# Fitting a minibinder to a NifU N-terminal domain

How do you cover a surface where greasy side chains, exposed backbone and charges of both signs lie close together? A binder has to bury the nonpolar parts while offering partners to the polar groups it takes out of water. That is the problem posed here by a bacterial NIF system FeS cluster assembly NifU N-terminal domain-containing protein.

The target sequence, which may be one domain of the protein: MDLYTETILDHYQNPHHVGELVDHSVRVVEHNPVCGDKIQLDLIIKNGAVSDLAFVGDGCAISQAAMSLLTDEVKGKKISVLKKMVPAKIYDLLHVPISPGRVKCALLGYVALENALKSVKKK

The starting 86-residue minibinder: HLSRKEIKEALTEILLDILAGSSNRSEFREAIEVFRNFAIKHGLGDLLRKVSGHADRVIASKDLQSPAAKDNTFQVGRFILEAILN

Predicted starting complex, target first:
């Protein structure tokens, strides 16, 4: 409980995989029009796997930490495996209870990933 | 009368609401007020003093996504987390 909140703050202060990828295979922009949170996600796809990824965006501390954790989880994985990922995986990465008020913050990055993977040609 | 464990559990929930509201000035202000009332009620005046300046700077900032506002949000979180861990 307390250790996992420390992880959220660490990934908020020092987010992983921040930036843009010049040679991206896929770029998506996802936003929540209600609160104005916004994220851009770049993927590089090689051999059916996400070989690299990066994000930039605005959002609350929970959404930023969730995206940082998600990019660590996604890097190097096959698209076929990632397409089976369920939204609950984000809650597992955060290791904290997700109340209704925290759900939108936590899931913005998952939606961006889901949309990016849908744009990849079937293989 | 809350036990030490119950105080830490409440502070954890308050901290998470502060962090979830950190991109919205109204939500952040509301979460900070919950923290302030809790801290006063349970004799956490030293913690309240450490947090209050940083929280005020977040609320007063023009852009909650600016580096300065994010640093103040982080400091709010850090002080509350330190109290949870001690």
């Amino acid at each position: 409980m307390d250790l996992y909140t420390e992880t959220i703050l660490d990934h908020y202060q020092n987010p992983h995989h921040v930036g843009e990828l010049v040679d991206h295979s896929v770029r998506v922009v996802e936003h929540n029009p209600v609160c104005g949170d916004k994220i851009q996600l770049d993927l590089i796809i090689k051999n059916g796997a996400v070989s690299d990824l990066a994000f930039v965006g605005d959002g609350c501390a929970i959404s930023q930490a969730a995206m940082s954790l998600l990019t660590d989880e996604v890097k190097g994985k096959k698209i076929s495996v990632l397409k089976k990922m369920v939204p609950a995986k984000i809650y597992d990465l955060l290791h904290v209870p997700i109340s209704p008020g925290r759900v939108k913050c936590a899931l913005l990055g998952y939606v961006a990933l889901e949309n990016a993977l849908k744009s990849v040609k079937k293989k | 009368h809350l036990s030490r464990k119950e105080i830490k559990e409440a502070l954890t929930e308050i901290l998470l609401d502060i962090l979830a509201g950190s991109s919205n000035r109204s939500e952040f202000r509301e979460a900070i007020e919950v923290f302030r009332n809790f801290a006063i009620k349970h004799g956490l005046g030293d913690l309240l003093r450490k947090v209050s300046g940083h929280a005020d700077r977040v609320i007063a900032s023009k852009d909650l996504q600016s580096p300065a506002a994010k640093d103040n949000t982080f400091q709010v979180g850090r002080f509350i987390l330190e109290a949870i861990l001690n």

Every verdict on binding comes from scoring the interfaces of predicted structures, so neither structures nor outcomes are measured. A script picks the mutations, all in the binder, and each variant is built on and compared with the current lead, initially the starting design.

## Helix 4 and the acidic patch on helix 1

Phe74Trp and Leu85Lys together give a predicted gain. Both sit on binder helix 4. Trp74 lies against target Leu9, Tyr12 and Gln13, as the smaller phenylalanine does. Leu85 only grazes target Asp2 and Glu6, whereas Lys85 forms a salt bridge with Glu6. Binder Gln65 and Lys70 also acquire hydrogen bonds to target Gln64. The broader ring and the complementary charge could both help, but their effects cannot be separated. This variant becomes the current lead.

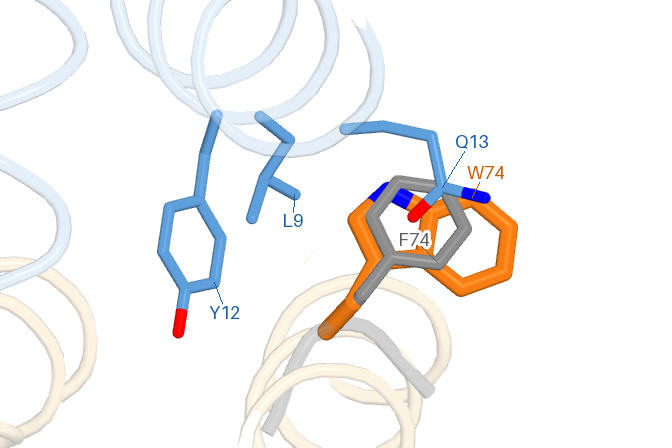
Phe74Trp beside target Leu9, Tyr12 and Gln13, with the old side chain in gray, the new one in orange and target residues in blue. Each close-up shows one of several predicted models, with close polar atoms joined by dashes; the discussion ignores those that don't recur across predictions.

With Glu13Leu, predicted binding is weaker. On binder helix 1, Glu13 holds target Arg102 through a salt bridge and a backbone hydrogen bond. Leucine loses both and merely brushes target Pro97, apparently a poor exchange for a charge pair. The lead keeps glutamate.

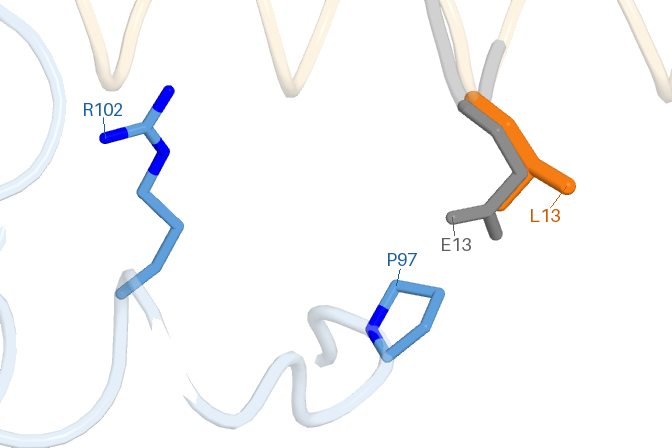
Glu13Leu with target Pro97 and Arg102.

Asn72Asp leaves predicted binding about the same and is not kept. Neither residue at this helix 4 position makes lasting contact with the target. The hydrogen bonds to target Gln64 disappear, which suggests that they contribute little.

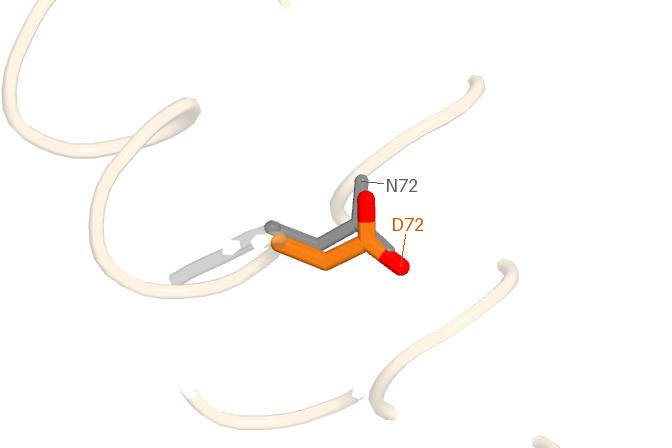
Asn72Asp, with no target residue near enough to be drawn.

## Helix 1 and the loop that follows it

The pair Glu13Asp and Ser23Gln is disfavored by the calculation. Asp13 retains the salt bridge to target Arg102 but loses the backbone hydrogen bond. In the binder loop, Ser23 hydrogen-bonds to target Asp37 and the backbone of Cys60. Glutamine still rests against target Gly59 and Cys60 but makes neither bond, perhaps because its polar end reaches too far. This variant alone cannot apportion the loss, and both mutations are dropped.

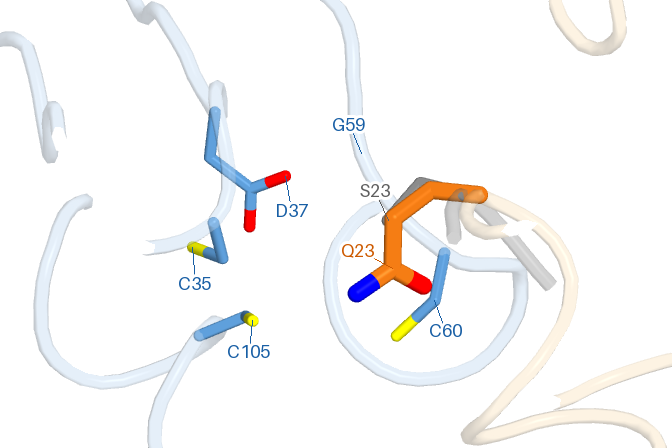
Ser23Gln among target Cys35, Asp37, Gly59, Cys60 and Cys105.

Asp17Lys makes no appreciable difference to the prediction. Binder Asp17, a helical turn beyond Glu13, also forms a salt bridge with target Arg102, while lysine finds no stable partner. Tolerance of a charge reversal suggests that this bridge is dispensable while Glu13 is present. The lead is unchanged.

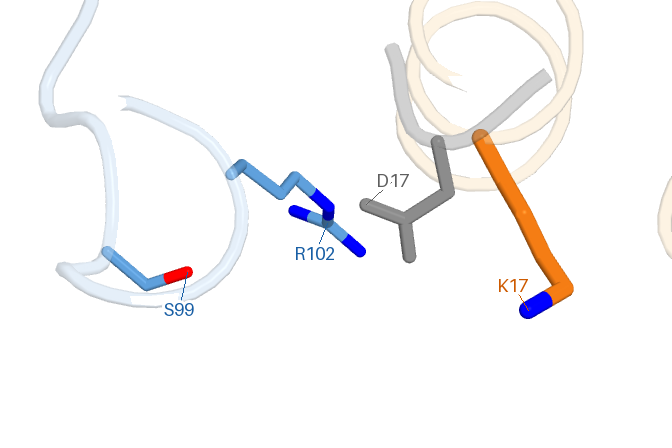
Asp17Lys near target Ser99 and Arg102.

The modelled interface deteriorates with Leu19Ala. Leu19, on helix 1, nestles among target Leu9, Ala61 and Ile62, and its backbone hydrogen-bonds to that of Ala61. Alanine preserves this bond and the Ile62 contact but gives up the packing against Leu9 and Ala61. The bonds to target Gln64 also go, though lost nonpolar burial is the likelier cost. Leucine stays.

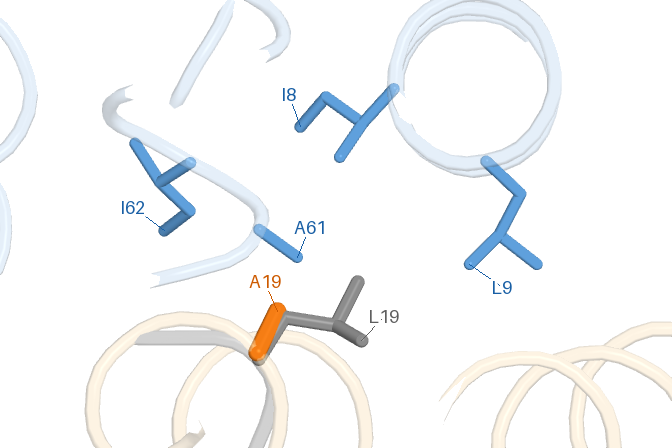
Leu19Ala surrounded by target Ile8, Leu9, Ala61 and Ile62.

On its own, Glu13Asp is predicted to bind about as well as the current lead, and is not adopted. This time the shorter acid keeps the backbone hydrogen bond to target Arg102 and loses the salt bridge. Since aspartate is tolerated, Ser23Gln probably accounts for the earlier loss when the two are combined.

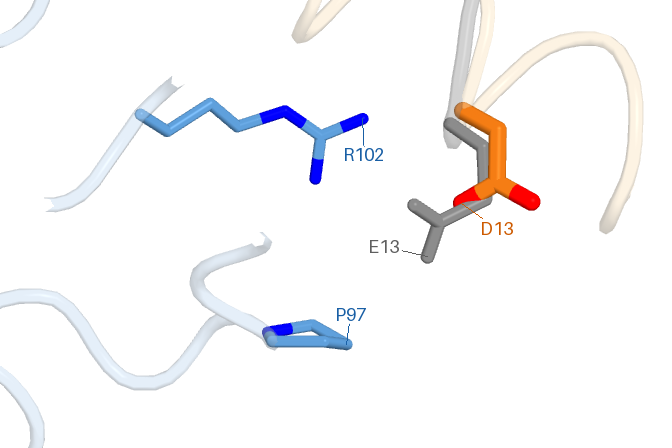
Glu13Asp beside target Pro97 and Arg102.

Combining Glu13Met with Asp17Asn brings a large predicted loss, so neither is retained. Met13 only skims target Pro97, Asn17 has no persistent partner, and target Arg102 is left without either acid. The drop exceeds that for Glu13Leu, so Asp17 may serve as a backup, although methionine's own effect is not isolated.

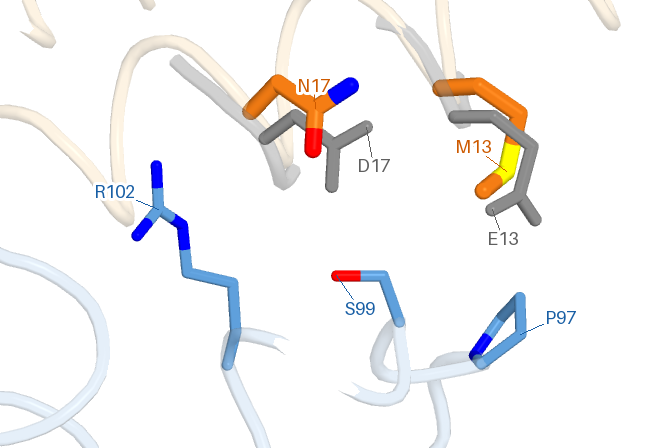
Glu13Met and Asp17Asn with target Pro97, Ser99 and Arg102.

## The nonpolar face and its borders

Leu19Val with Gln65Val is predicted to bind much worse and is discarded. Val19 keeps the backbone bond and the contacts with target Ala61 and Ile62, but no longer reaches Leu9. In a binder loop, Val65 still lies against target Asp58 and Gly59, yet lacks glutamine's hydrogen bonds to the Gly59 backbone and Gln64. Binder Trp74 also loses target Tyr12, and binder Lys70 loses Gln64. Shorter reach and lost polar bonding may both contribute.

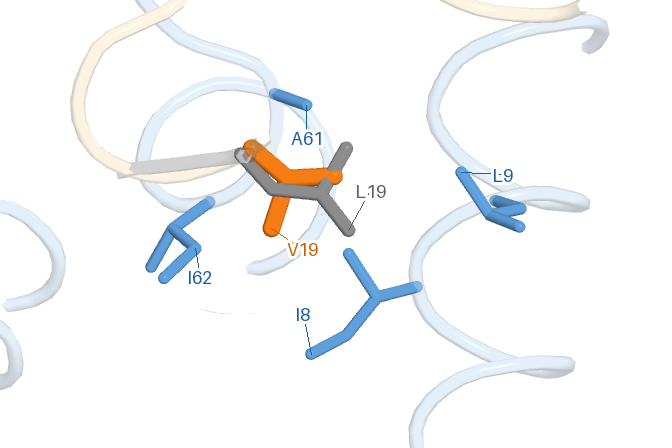
Leu19Val among target Ile8, Leu9, Ala61 and Ile62.

The calculation strongly disfavors Leu16Gln plus Ser22Arg. On helix 1 of the current lead, Leu16 leans against target Thr5 and Arg102, and Ser22 hydrogen-bonds to the backbone of target Ala61. The variant cannot be placed reliably on the target, so its contacts are unknown. Making a nonpolar contact polar or crowding a small residue's site could each be disruptive. The lead stands.

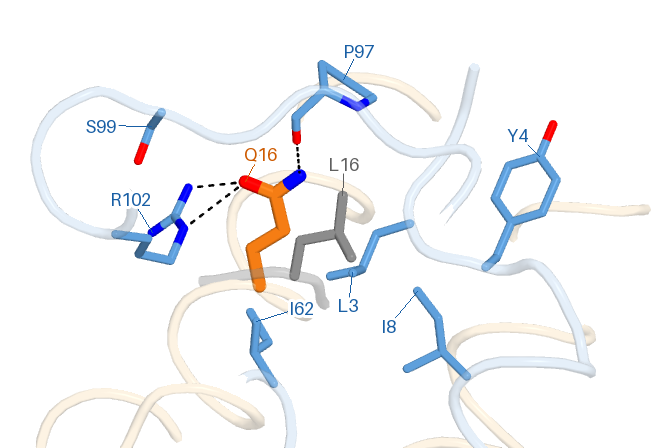
Leu16Gln with target residues including Tyr4, Ile8, Ile62, Pro97 and Arg102.

Leu16Phe and Trp74Tyr together come out roughly level in the calculation. Phe16 adds target Val96 and Pro97 to leucine's contacts, while Tyr74 keeps target Leu9 and Gln13 but loses Tyr12. The Gln64 bonds are absent again. Both swaps may be harmless, or one may offset the other; neither is carried forward.

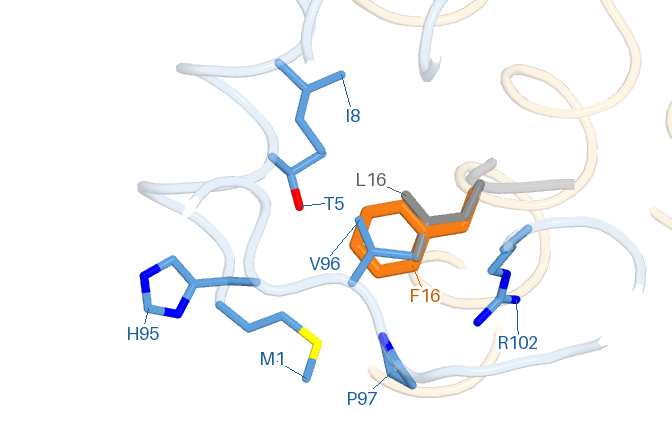
Leu16Phe with target residues including Thr5, Val96, Pro97 and Arg102.

Predicted binding holds steady with Ile84Leu. Near the end of helix 4, Ile84 has only a glancing contact with target Asp2, and leucine has no consistent contact, so little seems to be at stake. The Gln64 bonds again vanish without evident cost. Isoleucine remains in the lead.

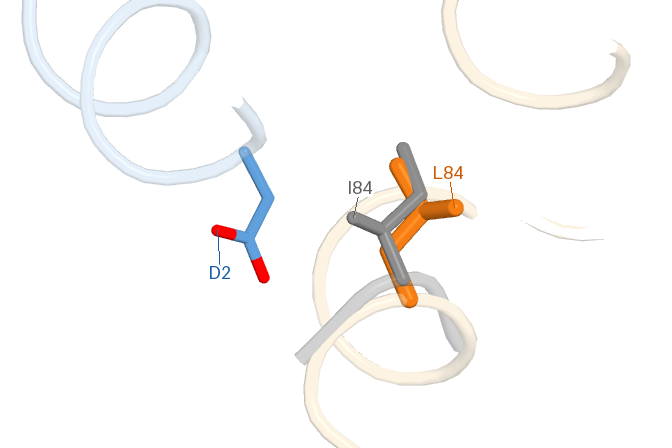
Ile84Leu near target Asp2.

For Leu16Ile with Leu19Thr, the modelled interface deteriorates sharply. Ile16 contacts target Tyr4 and Val96 in place of Thr5 and Arg102. Thr19 sits against target Ile8 and Ala61 and adds a backbone hydrogen bond to Ile62, but gives up the packing with Leu9 and Ile62. The Gln64 bonds go too. Both new residues branch at the beta carbon, which generally suits helices less well than leucine's shape and may compound the altered fit. Neither is kept.

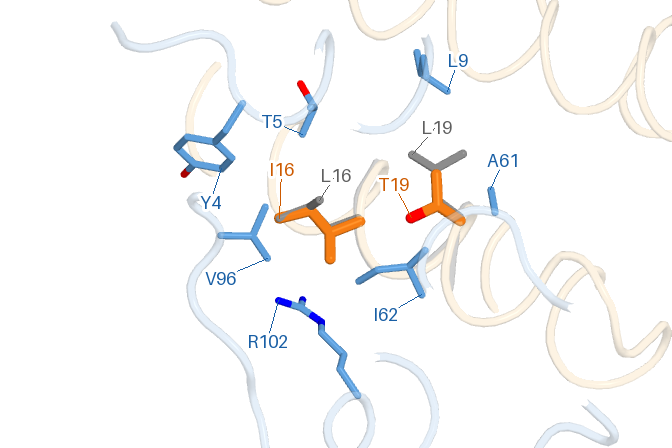
Leu16Ile and Leu19Thr with target Tyr4, Thr5, Leu9, Ala61, Ile62, Val96 and Arg102.

Leu15Ile with Leu19Thr makes predicted binding much weaker and is set aside. Position 15, on helix 1, touches target Thr5 with either side chain. Thr19 keeps its backbone bond and contact with target Ala61 but loses Leu9 and Ile62. The Gln64 bonds and binder Trp74's contact with target Tyr12 also disappear. Threonine is never tested alone, but every replacement of Leu19 loses Leu9 and appears in a disfavored variant, suggesting that leucine's reach matters.

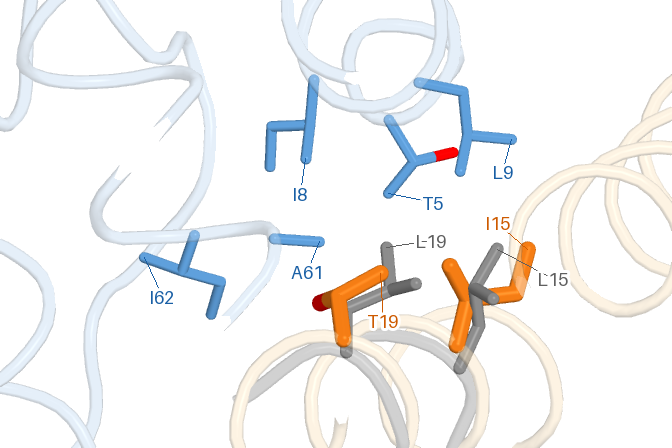
Leu15Ile and Leu19Thr with target Thr5, Ile8, Leu9, Ala61 and Ile62.

With Leu15Gln, the modelled interface improves. Glutamine lies against target Thr5 just as leucine does, and the Gln64 bonds are lost, so the contacts do not explain the gain. An amide may simply be more comfortable beside a polar threonine. This variant becomes the current lead, carrying Gln15 along with Trp74 and Lys85.

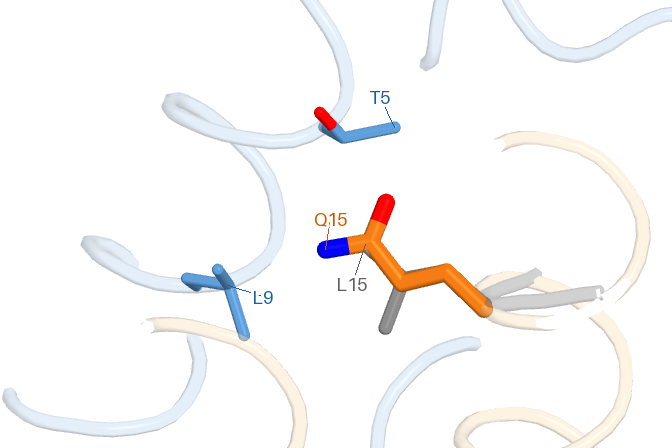
Leu15Gln beside target Thr5 and Leu9.

## Around target Arg102 and Glu6

Glu13Arg produces a predicted loss and is rejected. Arg13 makes neither of glutamate's bonds to target Arg102, and binder Asp17 loses its salt bridge as well. Repulsion between the arginines is plausible, but the missing acid may be explanation enough, since uncharged leucine is also disfavored here.

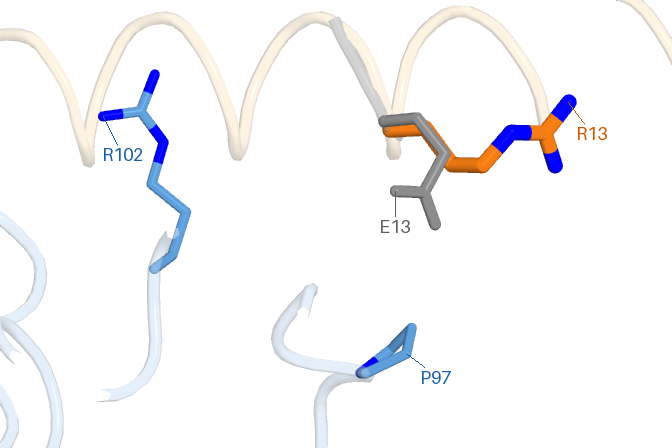
Glu13Arg with target Pro97 and Arg102.

Leu81Ile together with Ile84Leu is predicted to bind worse. On helix 4, Ile81 keeps leucine's contacts with target Glu6 and Leu9 and adds Thr5. Position 84, disengaged in the current lead, now reaches target Leu3, and binder Trp74 gains a hydrogen bond to target Gln13. These added contacts do not account for the loss. Ile84Leu is neutral in the earlier lead, which casts suspicion on beta branching at position 81 without proving it. Neither mutation is kept.

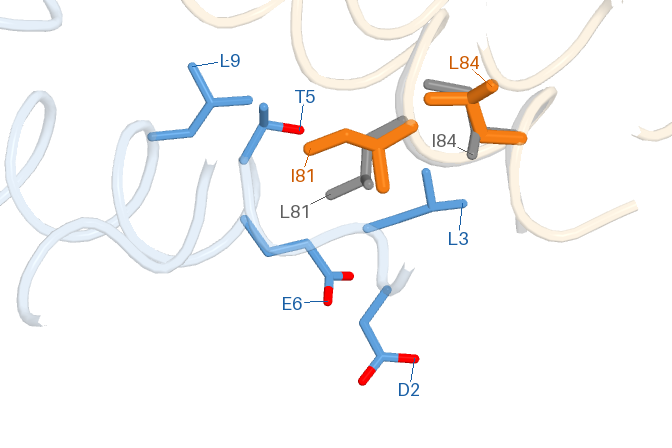
Leu81Ile and Ile84Leu with target Asp2, Leu3, Thr5, Glu6 and Leu9.

## The interface as a whole

The best design overall carries Leu15Gln, Phe74Trp and Leu85Lys. It is predicted to bind far better than the starting design, and its interface is modelled with confidence.

Its sequence: HLSRKEIKEALTEIQLDILAGSSNRSEFREAIEVFRNFAIKHGLGDLLRKVSGHADRVIASKDLQSPAAKDNTWQVGRFILEAIKN

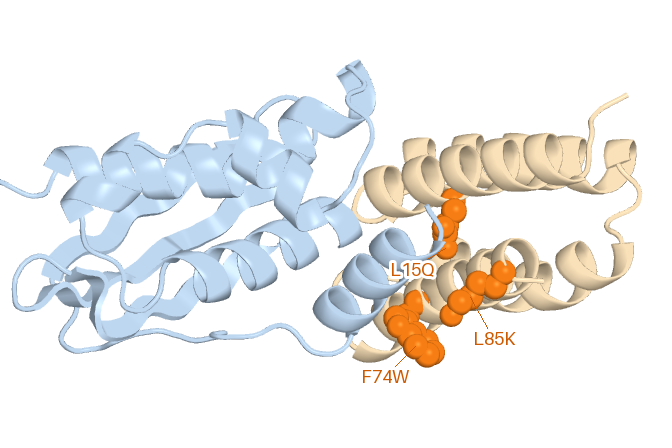
The final complex, with the target in pale blue, the binder in pale orange and side chains that differ from the start as orange spheres.

On binder helix 1, the predictions favor leucine at 19, spanning target Leu9, Ala61 and Ile62, and an acid at 13, either glutamate or aspartate, facing target Arg102. Asp17 appears secondary. Glutamine is preferred to leucine at 15. Leucine at 16, serines at 22 and 23, and glutamine at 65 are reasonable to preserve, the polar ones for their hydrogen bonds to target backbone, though the evidence for each comes from paired mutations.

On helix 4, the favored arrangement puts a large aromatic at 74 against target Leu9, Tyr12 and Gln13, leucine at 81, and lysine at 85, which joins binder Arg78 in pairing with target Glu6. The support for Trp74 and Lys85 is joint.

The calculations argue against removing the acid at 13, shortening Leu19 or replacing the serines with long side chains. They also give little reason to chase the hydrogen bonds to target Gln64, or to add contacts for their own sake.